A binder to this site on a winged helix-turn-helix transcriptional regulator from Pseudomonadota had to cover small helical side chains, pair with exposed backbone beside a loop, and accommodate glutamates lying near an arginine. None of these nanobodies was made or assayed; their structures and binding outcomes are all predictions.

Target sequence: MSDSKICEYLDDIRTINVFDQQCAGHMLINHIADKWTLLVIFSLCQGVKRHSQIMAQIQGISPKMLTQTLRKLEAAGLVSREAFAEVPPRVEYRLTEIGESLASPLASLCSWAEDNYSTIKAMWDSHVPAENVA

Starting nanobody: QVQLVESGGGLVQAEGSLRLSCLVSGDTFRYASMGWYRQAPGKQREFVARIYILGGTEYADSVRGRFTISKDNSKKTLYLQMGSLQPEDTAVYYCRLISTKVYWGQGTQVTVSS

Co-folded model of the target and the binder:
């Protein structure tokens, strides 16, 4: 039995095993659980964009990192790339249908963060990491 | 469970206007992308307009400048304002919602007479 079927079996008994590298949940986390990937997905939640438009919105991302993130998202089927035969060539990026379906629960996570921001910020402001006291 | 109910279709003369509504009921997500598609008799369903999760809009070339998509989160309603209607806009119009799943409404008929 494939490792994918093992993860489905655990779901049937009310367990999701995201710690198993063969489970869909773990594989998804590996692809999208980083700052740049999430920010690119959210940028495209605003609509179709060119590379330069995404880069301008995401403070601190390098051109190389943005290109790598877009390639990863395209390879995962979450983003599609369309090149138009113009001079110079125009390239546009958009969320695919499955990419939009992933972005929806991610937007809920951001909504949770906004709803709880004052509590979270108060905790962060009261905590000083030990390394800063050196 | 999510249900989509379109309304506002009907018969209208060329150059007329209609506003379609799509009411979303059931367990629905506050952040969903939504859109309108249409299917004329004997043709495949085609894209008309969409509104992305964060509010960007996109239109098919055939309707750009004539149609406006919008939504009202408090009423859980998606709209399509259709102006300058032509006989080729005659079709069944479908509402689509994307959250964790893709949902379709049953459609509303729009007929544009010359």
């Amino acid at each position: 039995m494939s490792d994918s079927k093992i993860c489905e079996y655990l779901d049937d008994i009310r367990t999701i095993n995201v710690f198993d590298q063969q489970c869909a949940g773990h594989m998804l986390i590996n692809h999208i659980a980083d700052k740049w990937t999430l920010l690119v997905i959210f940028s495209l939640c605003q609509g179709v964009k060119r590379h330069s438009q995404i880069m301008a919105q995401i403070q601190g991302i390098s051109p190389k990192m943005l290109t790598q993130t877009l390639r990863k998202l395209e390879a995962a089927g979450l983003v599609s790339r369309e090149a138009f035969a113009e001079v110079p060539p125009r390239v546009e990026y958009r969320l695919t249908e499955i990419g939009e379906s992933l972005a929806s629960p991610l937007a809920s996570l951001c909504s949770w963060a906004e709803d709880n921001y004052s509590t979270i910020k108060a905790m962060w402001d009261s905590h000083v990491p030990a390394e800063n006291v050196a | 469970q999510v249900q989509l109910v379109e309304s506002g279709g009907g018969l209208v003369q060329a150059e007329g206007s209609l506003r379609l509504s799509c009411l979303v009921s059931g367990d629905t997500f506050r952040y969903a992308s939504m859109g309108w598609y249409r299917q004329a008799p004997g043709k495949q369903r085609e894209f008309v307009a969409r509104i992305y999760i964060l509010g960007g809009t996109e239109y098919a070339d055939s309707v750009r400048g004539r149609f406006t998509i919008s939504k009202d989160n408090s009423k859980k309603t998606l709209y399509l304002q259709m102006g300058s209607l032509q006989p080729e806009d005659t079709a069944v119009y479908y509402c689509r919602l994307i959250s964790t799943k893709v949902y379709w409404g049953q459609g509303t008929q729009v007929t544009v007479s010359s």

Numbering runs sequentially along each chain, with no antibody scheme. Initially, the binder's CDR1 lay along the target helix around Ser104, CDR2 hydrogen-bonded to the backbone of target Cys45 and Gln46, and CDR3 covered target Glu97. Each step mutated the binder that was the running best and was judged against it.

## Step 1

Tyr52→Lys, Arg96→His and Ile98→Lys were combined. Tyr52 had rested on target Gly47 and Glu100, Arg96 had salt-bridged target Glu97, and Ile98 had covered target Glu97, Glu100 and Ser101. The variant came out far behind in the prediction and could not be placed reliably. Losing packing and a salt bridge together probably outweighed any attraction to the glutamates.

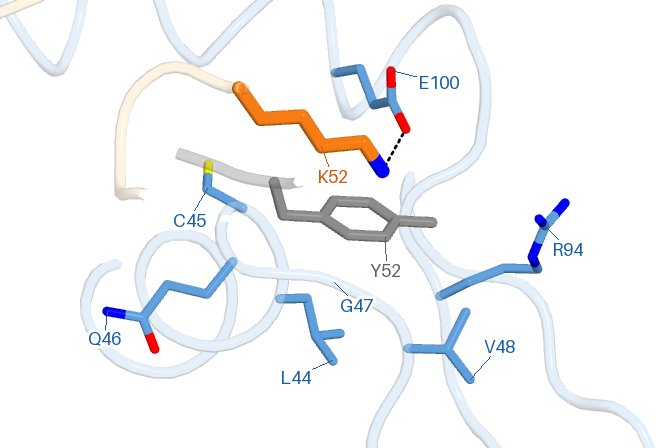
Tyr52→Lys is shown near target Gly47 and Glu100, with the old side chain gray, the new one orange and target residues blue. Throughout, dashed lines are the polar contacts of just the one model drawn; the discussion ignores those that don't recur across predictions.

## Step 2

Leu54→Asn changed a CDR2 residue that lay against target Cys45 and Gln46 and shared a backbone hydrogen bond with that cysteine. The prediction put it behind, without a dependable binding geometry. A small polar amide may have replaced leucine's nonpolar surface poorly.

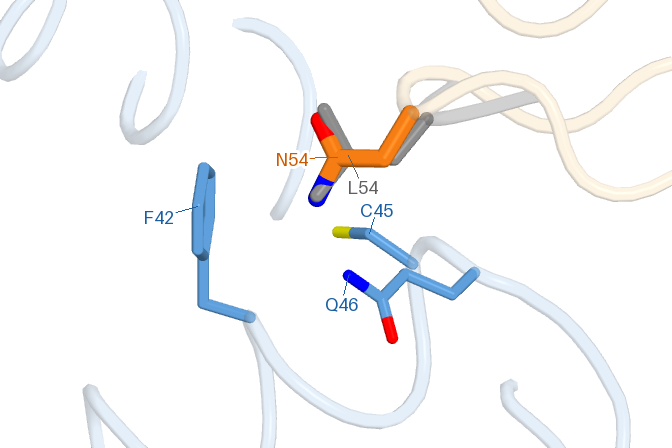
Leu54→Asn is shown beside target Phe42, Cys45 and Gln46.

## Step 3

Tyr52→Trp enlarged the CDR2 ring over target Gly47 and Glu100. It came out ahead in the prediction and became the running best. Tryptophan kept those contacts and added target Gln46, Val48 and Arg94, suggesting that its broader face covered the loop more fully.

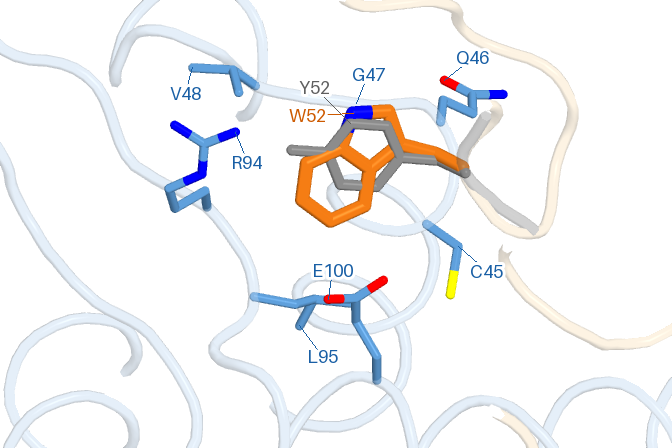
Tyr52→Trp is shown with target Gln46, Gly47, Val48, Arg94 and Glu100.

## Step 4

Tyr31→Asp and Ala32→Ile in CDR1 accompanied Gly56→Pro. Tyr31 had covered target Ala107, Ser108 and Ser111, hydrogen-bonding to Ser104 and Ser111. Ala32 had grazed target Ser104, and Gly56 had bonded to the backbone of target Gln46. This set fell far behind in the prediction, with no credible pose. Proline restricts the backbone and lacks an amide hydrogen, so it may have disrupted CDR2, although its effect was not isolated.

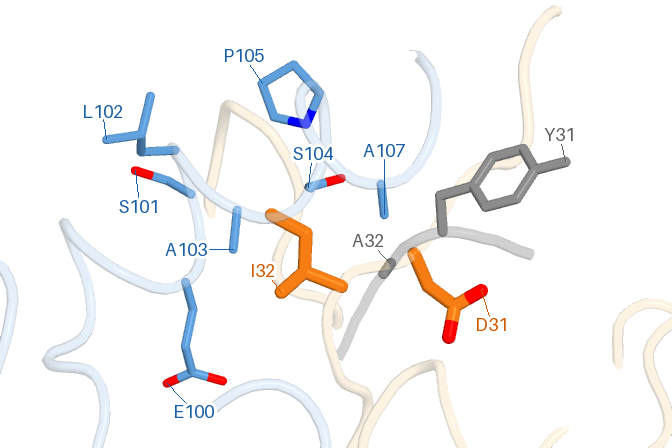
Tyr31→Asp and Ala32→Ile are overlaid on the earlier pose near target Ser104 and Ala107.

## Step 5

Leu54→Thr shortened the side chain against target Cys45 and Gln46, and came out behind in the prediction. Threonine hydrogen-bonded to both residues' backbones, but binder Gly56 lost its bond to target Gln46. Branching close to the backbone may have shifted the CDR2 turn.

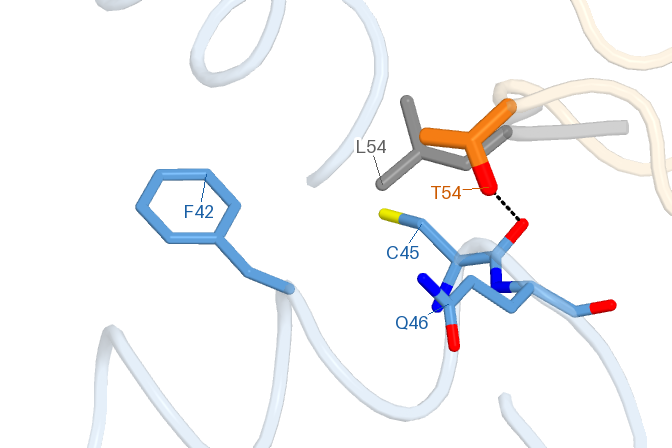
Leu54→Thr is shown with target Phe42, Cys45 and Gln46.

## Step 6

Tyr31→Trp enlarged the ring lying on target Ala107, Ser108 and Ser111. The prediction placed it about level, and tyrosine was retained. Tryptophan preserved the packing and the backbone bond to target Ser104 but lost the hydrogen bond to Ser111, implying that this bond was dispensable.

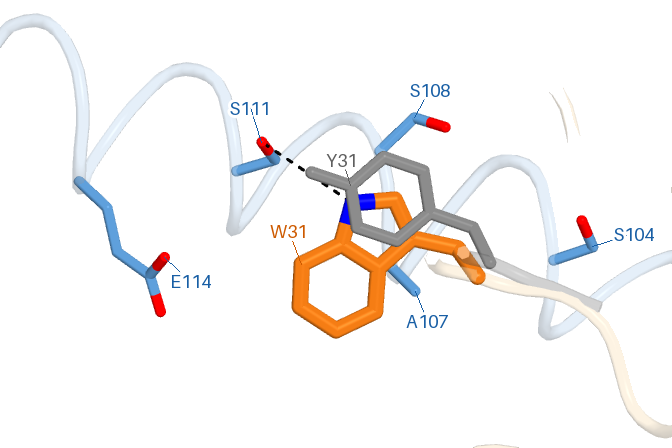
Tyr31→Trp is shown along target Ser104, Ala107, Ser108 and Ser111.

## Step 7

Leu54→Tyr, Gly56→Gln and Thr100→Asn altered, respectively, the packing on target Cys45 and Gln46, the backbone bond to Gln46, and a contact with Pro105. Together they came out behind in the prediction. Tyr54 additionally reached target Phe42 and Ala107, but Gln56 touched target Gln46 without the backbone bond, and Asn100 merely brushed target Ser101. Those losses may have outweighed the added packing.

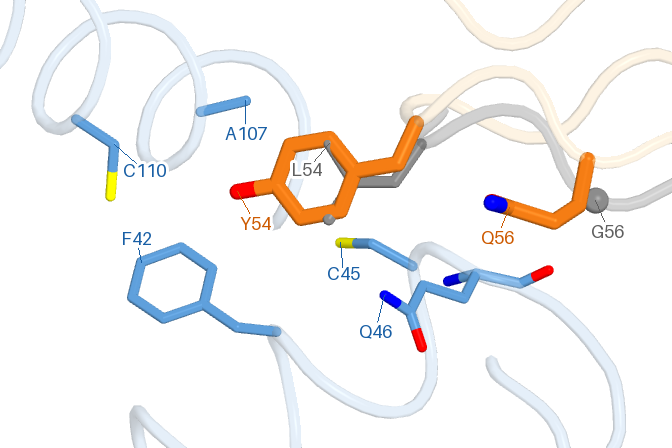
Leu54→Tyr and Gly56→Gln are shown near target Phe42, Cys45, Gln46 and Ala107.

## Step 8

Ile53→His joined Arg96→Tyr and Ile98→Arg. Ile53 had sat against target Cys45, Ala103 and Ser104, while both CDR3 residues had engaged target Glu97. The prediction left this variant behind. His53 bonded to the backbone of target Glu100, and Arg98 salt-bridged target Glu97 and Glu100. However, Tyr96 made no lasting contact, and binder Ser33 and Val102 lost their hold on those glutamates. The new polar pairings apparently did not repay what was displaced.

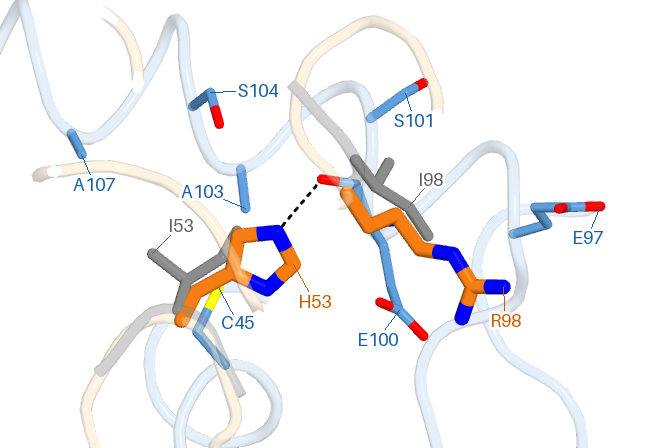
Ile53→His and Ile98→Arg are shown with target Cys45, Glu97 and Glu100.

## Step 9

Ala32→Pro, Arg50→Phe and Ile53→Val came next. Ala32 had skimmed target Ser104, Arg50 had salt-bridged target Glu100 close to Arg94, and Ile53 had contacted target Cys45, Ala103 and Ser104. The design came out far behind in the prediction, and its placement was uncertain. A lost charge pair, reduced packing or a strained CDR1 could each have contributed.

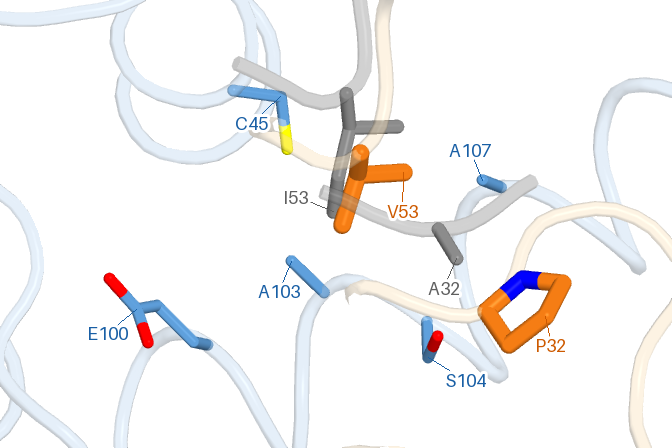
Ile53→Val and Ala32→Pro are shown near target Cys45, Ala103 and Ser104.

## Step 10

Arg96→Gly removed the CDR3 side chain paired with target Glu97. It finished behind in the prediction. Glycine made no stable contact, which suggested that the salt bridge was useful, though added loop flexibility may also have mattered.

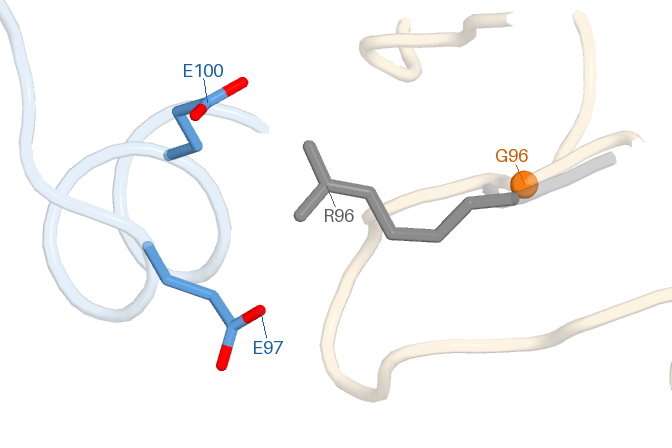
Arg96→Gly is shown opposite target Glu97 and Glu100.

## Step 11

Tyr31→Arg, Leu54→Ile and Val102→Leu changed residues resting on the target near Ala107, Cys45 and Glu97, respectively. The prediction put the combination far behind. Arg31 hydrogen-bonded to target Ser108 and Ser111, and Ile54 kept leucine's contacts, but Leu102 scarcely reached the target. Binder Gly56 lost its backbone bond, as it had with Thr54, again suggesting that β-branching at position 54 disturbed the turn.

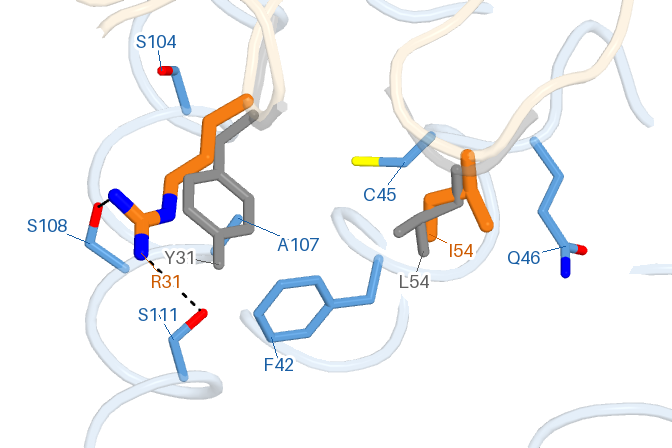
Tyr31→Arg and Leu54→Ile are shown with target Cys45, Gln46, Ser108 and Ser111.

## Step 12

Arg50→Lys, Leu54→Tyr and Val102→Tyr were introduced together. Arg50 had paired with target Glu100 while close to the like-charged Arg94, Leu54 had covered target Cys45 and Gln46, and Val102 had touched target Glu97. The variant came out ahead in the prediction, and all three mutations entered the running best. Lys50 kept the salt bridge without approaching target Arg94, Tyr54 added target Phe42 and Ala107, and Tyr102 added target Ser101. Less repulsion and wider packing plausibly helped, this time with binder Gly56 intact, but the contributions could not be separated.

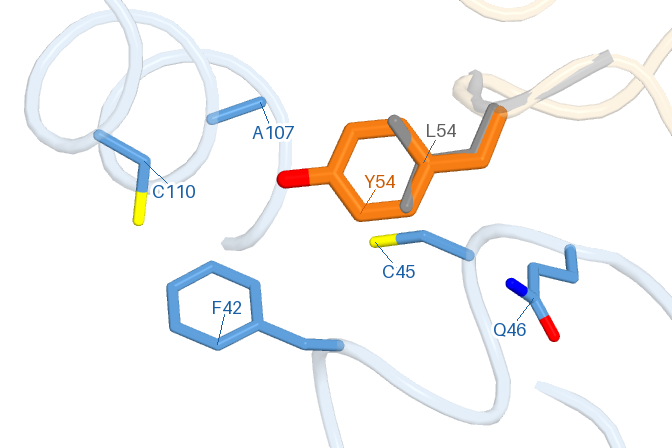
Leu54→Tyr is shown among target Phe42, Cys45, Gln46 and Ala107.

## Step 13

Tyr31→Asp, Ser33→Tyr and Ile53→Leu replaced the ring on the target helix, a hydrogen-bond partner of target Glu100, and the side chain against target Cys45, Ala103 and Ser104. They landed far behind in the prediction. Asp31 bonded to target Ser108 but covered less helix, Tyr33 touched target Glu100 without a hydrogen bond, and binder positions 53 and 54 both lost their backbone bonds to target Cys45. CDR2 seemed to have slipped out of alignment.

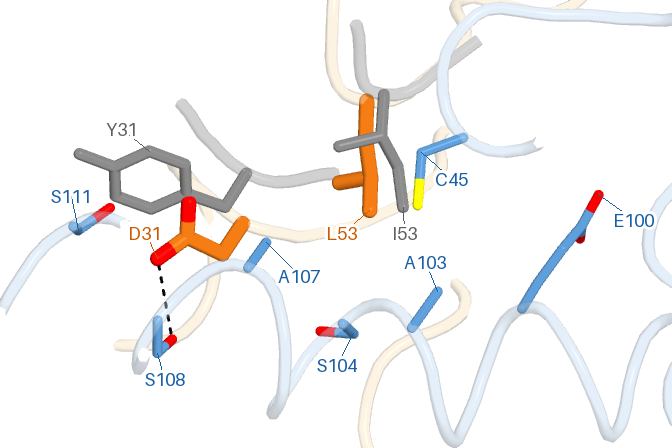
Tyr31→Asp and Ile53→Leu are shown near target Cys45, Ala103, Ser104 and Ser108.

## Step 14

Trp52→Gln, Tyr54→Met and Gly56→Tyr changed the CDR2 rings covering the target around Gly47 and Phe42, along with the glycine bonded to target Gln46. The result came out far behind in the prediction. Gln52 made only glancing contacts, and although Met54 and Tyr56 still touched the target, the backbone bonds from binder positions 53, 54 and 56 disappeared. The rings and glycine had probably held this turn in place together.

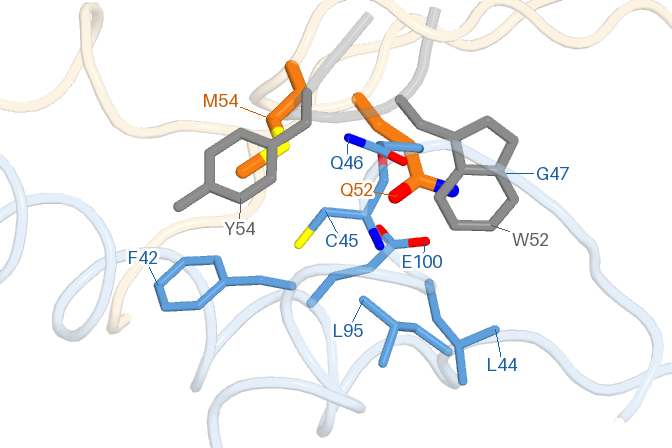
Trp52→Gln and Tyr54→Met are shown with target Phe42, Cys45, Gln46 and Glu100.

## Step 15

Tyr31→Phe, Met34→Val and Arg96→Lys were combined. Tyr31 had lain along the target helix and hydrogen-bonded to its Ser111, Met34 had made no persistent target contact, and Arg96 had paired with target Glu97. The prediction placed this design ahead, and it became the running best. Phe31 kept the packing and backbone bond without bonding to target Ser111, Val34 stayed off the interface, and Lys96 preserved the salt bridge. These contacts did not explain the gain.

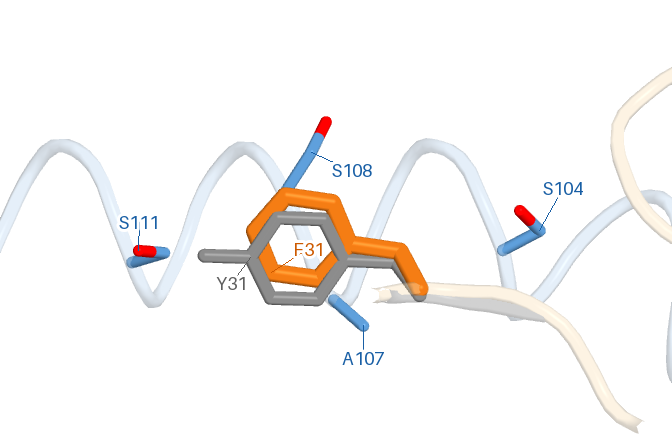
Tyr31→Phe is shown along target Ser104, Ala107, Ser108 and Ser111.

## What the predictions favored

The best design overall came from step 15 and was far ahead of the starting nanobody in the prediction, with a confidently modelled interface. It carried Tyr31→Phe, Met34→Val, Arg50→Lys, Tyr52→Trp, Leu54→Tyr, Arg96→Lys and Val102→Tyr.

Final nanobody: QVQLVESGGGLVQAEGSLRLSCLVSGDTFRFASVGWYRQAPGKQREFVAKIWIYGGTEYADSVRGRFTISKDNSKKTLYLQMGSLQPEDTAVYYCKLISTKYYWGQGTQVTVSS

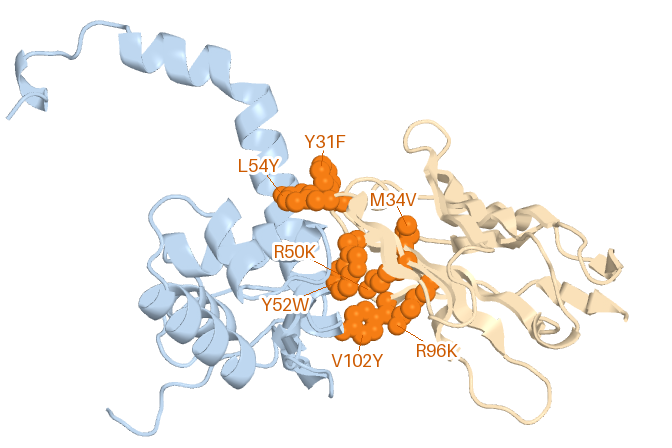
The final complex is shown with the target pale blue, the binder pale orange and side chains differing from the start as orange spheres.

The predictions favored a CDR2 turn whose Ile53, Tyr54 and Gly56 paired with the backbone of target Cys45 and Gln46. Around it, they favored aromatic packing: binder Trp52 over the target loop, the only gain traced to a single mutation, and, less certainly, rings at binder positions 31, 54 and 102. The target's charges were met by binder Lys50 and Ser33 at Glu100, a positive side chain at binder position 96 for Glu97, and binder Glu58, never varied, at Arg94. Binder Ile98 and Thr100 completed the packing on the helix.

The predictions disfavored small polar residues at binder position 54 and removal of the side chain at 96. Combined mutations also argued against β-branching at 54, charged residues at 31, flexible polar residues at 52 and replacement of Gly56. Extra hydrogen bonds or salt bridges did not put a design ahead when they came at the cost of existing backbone pairing or packing.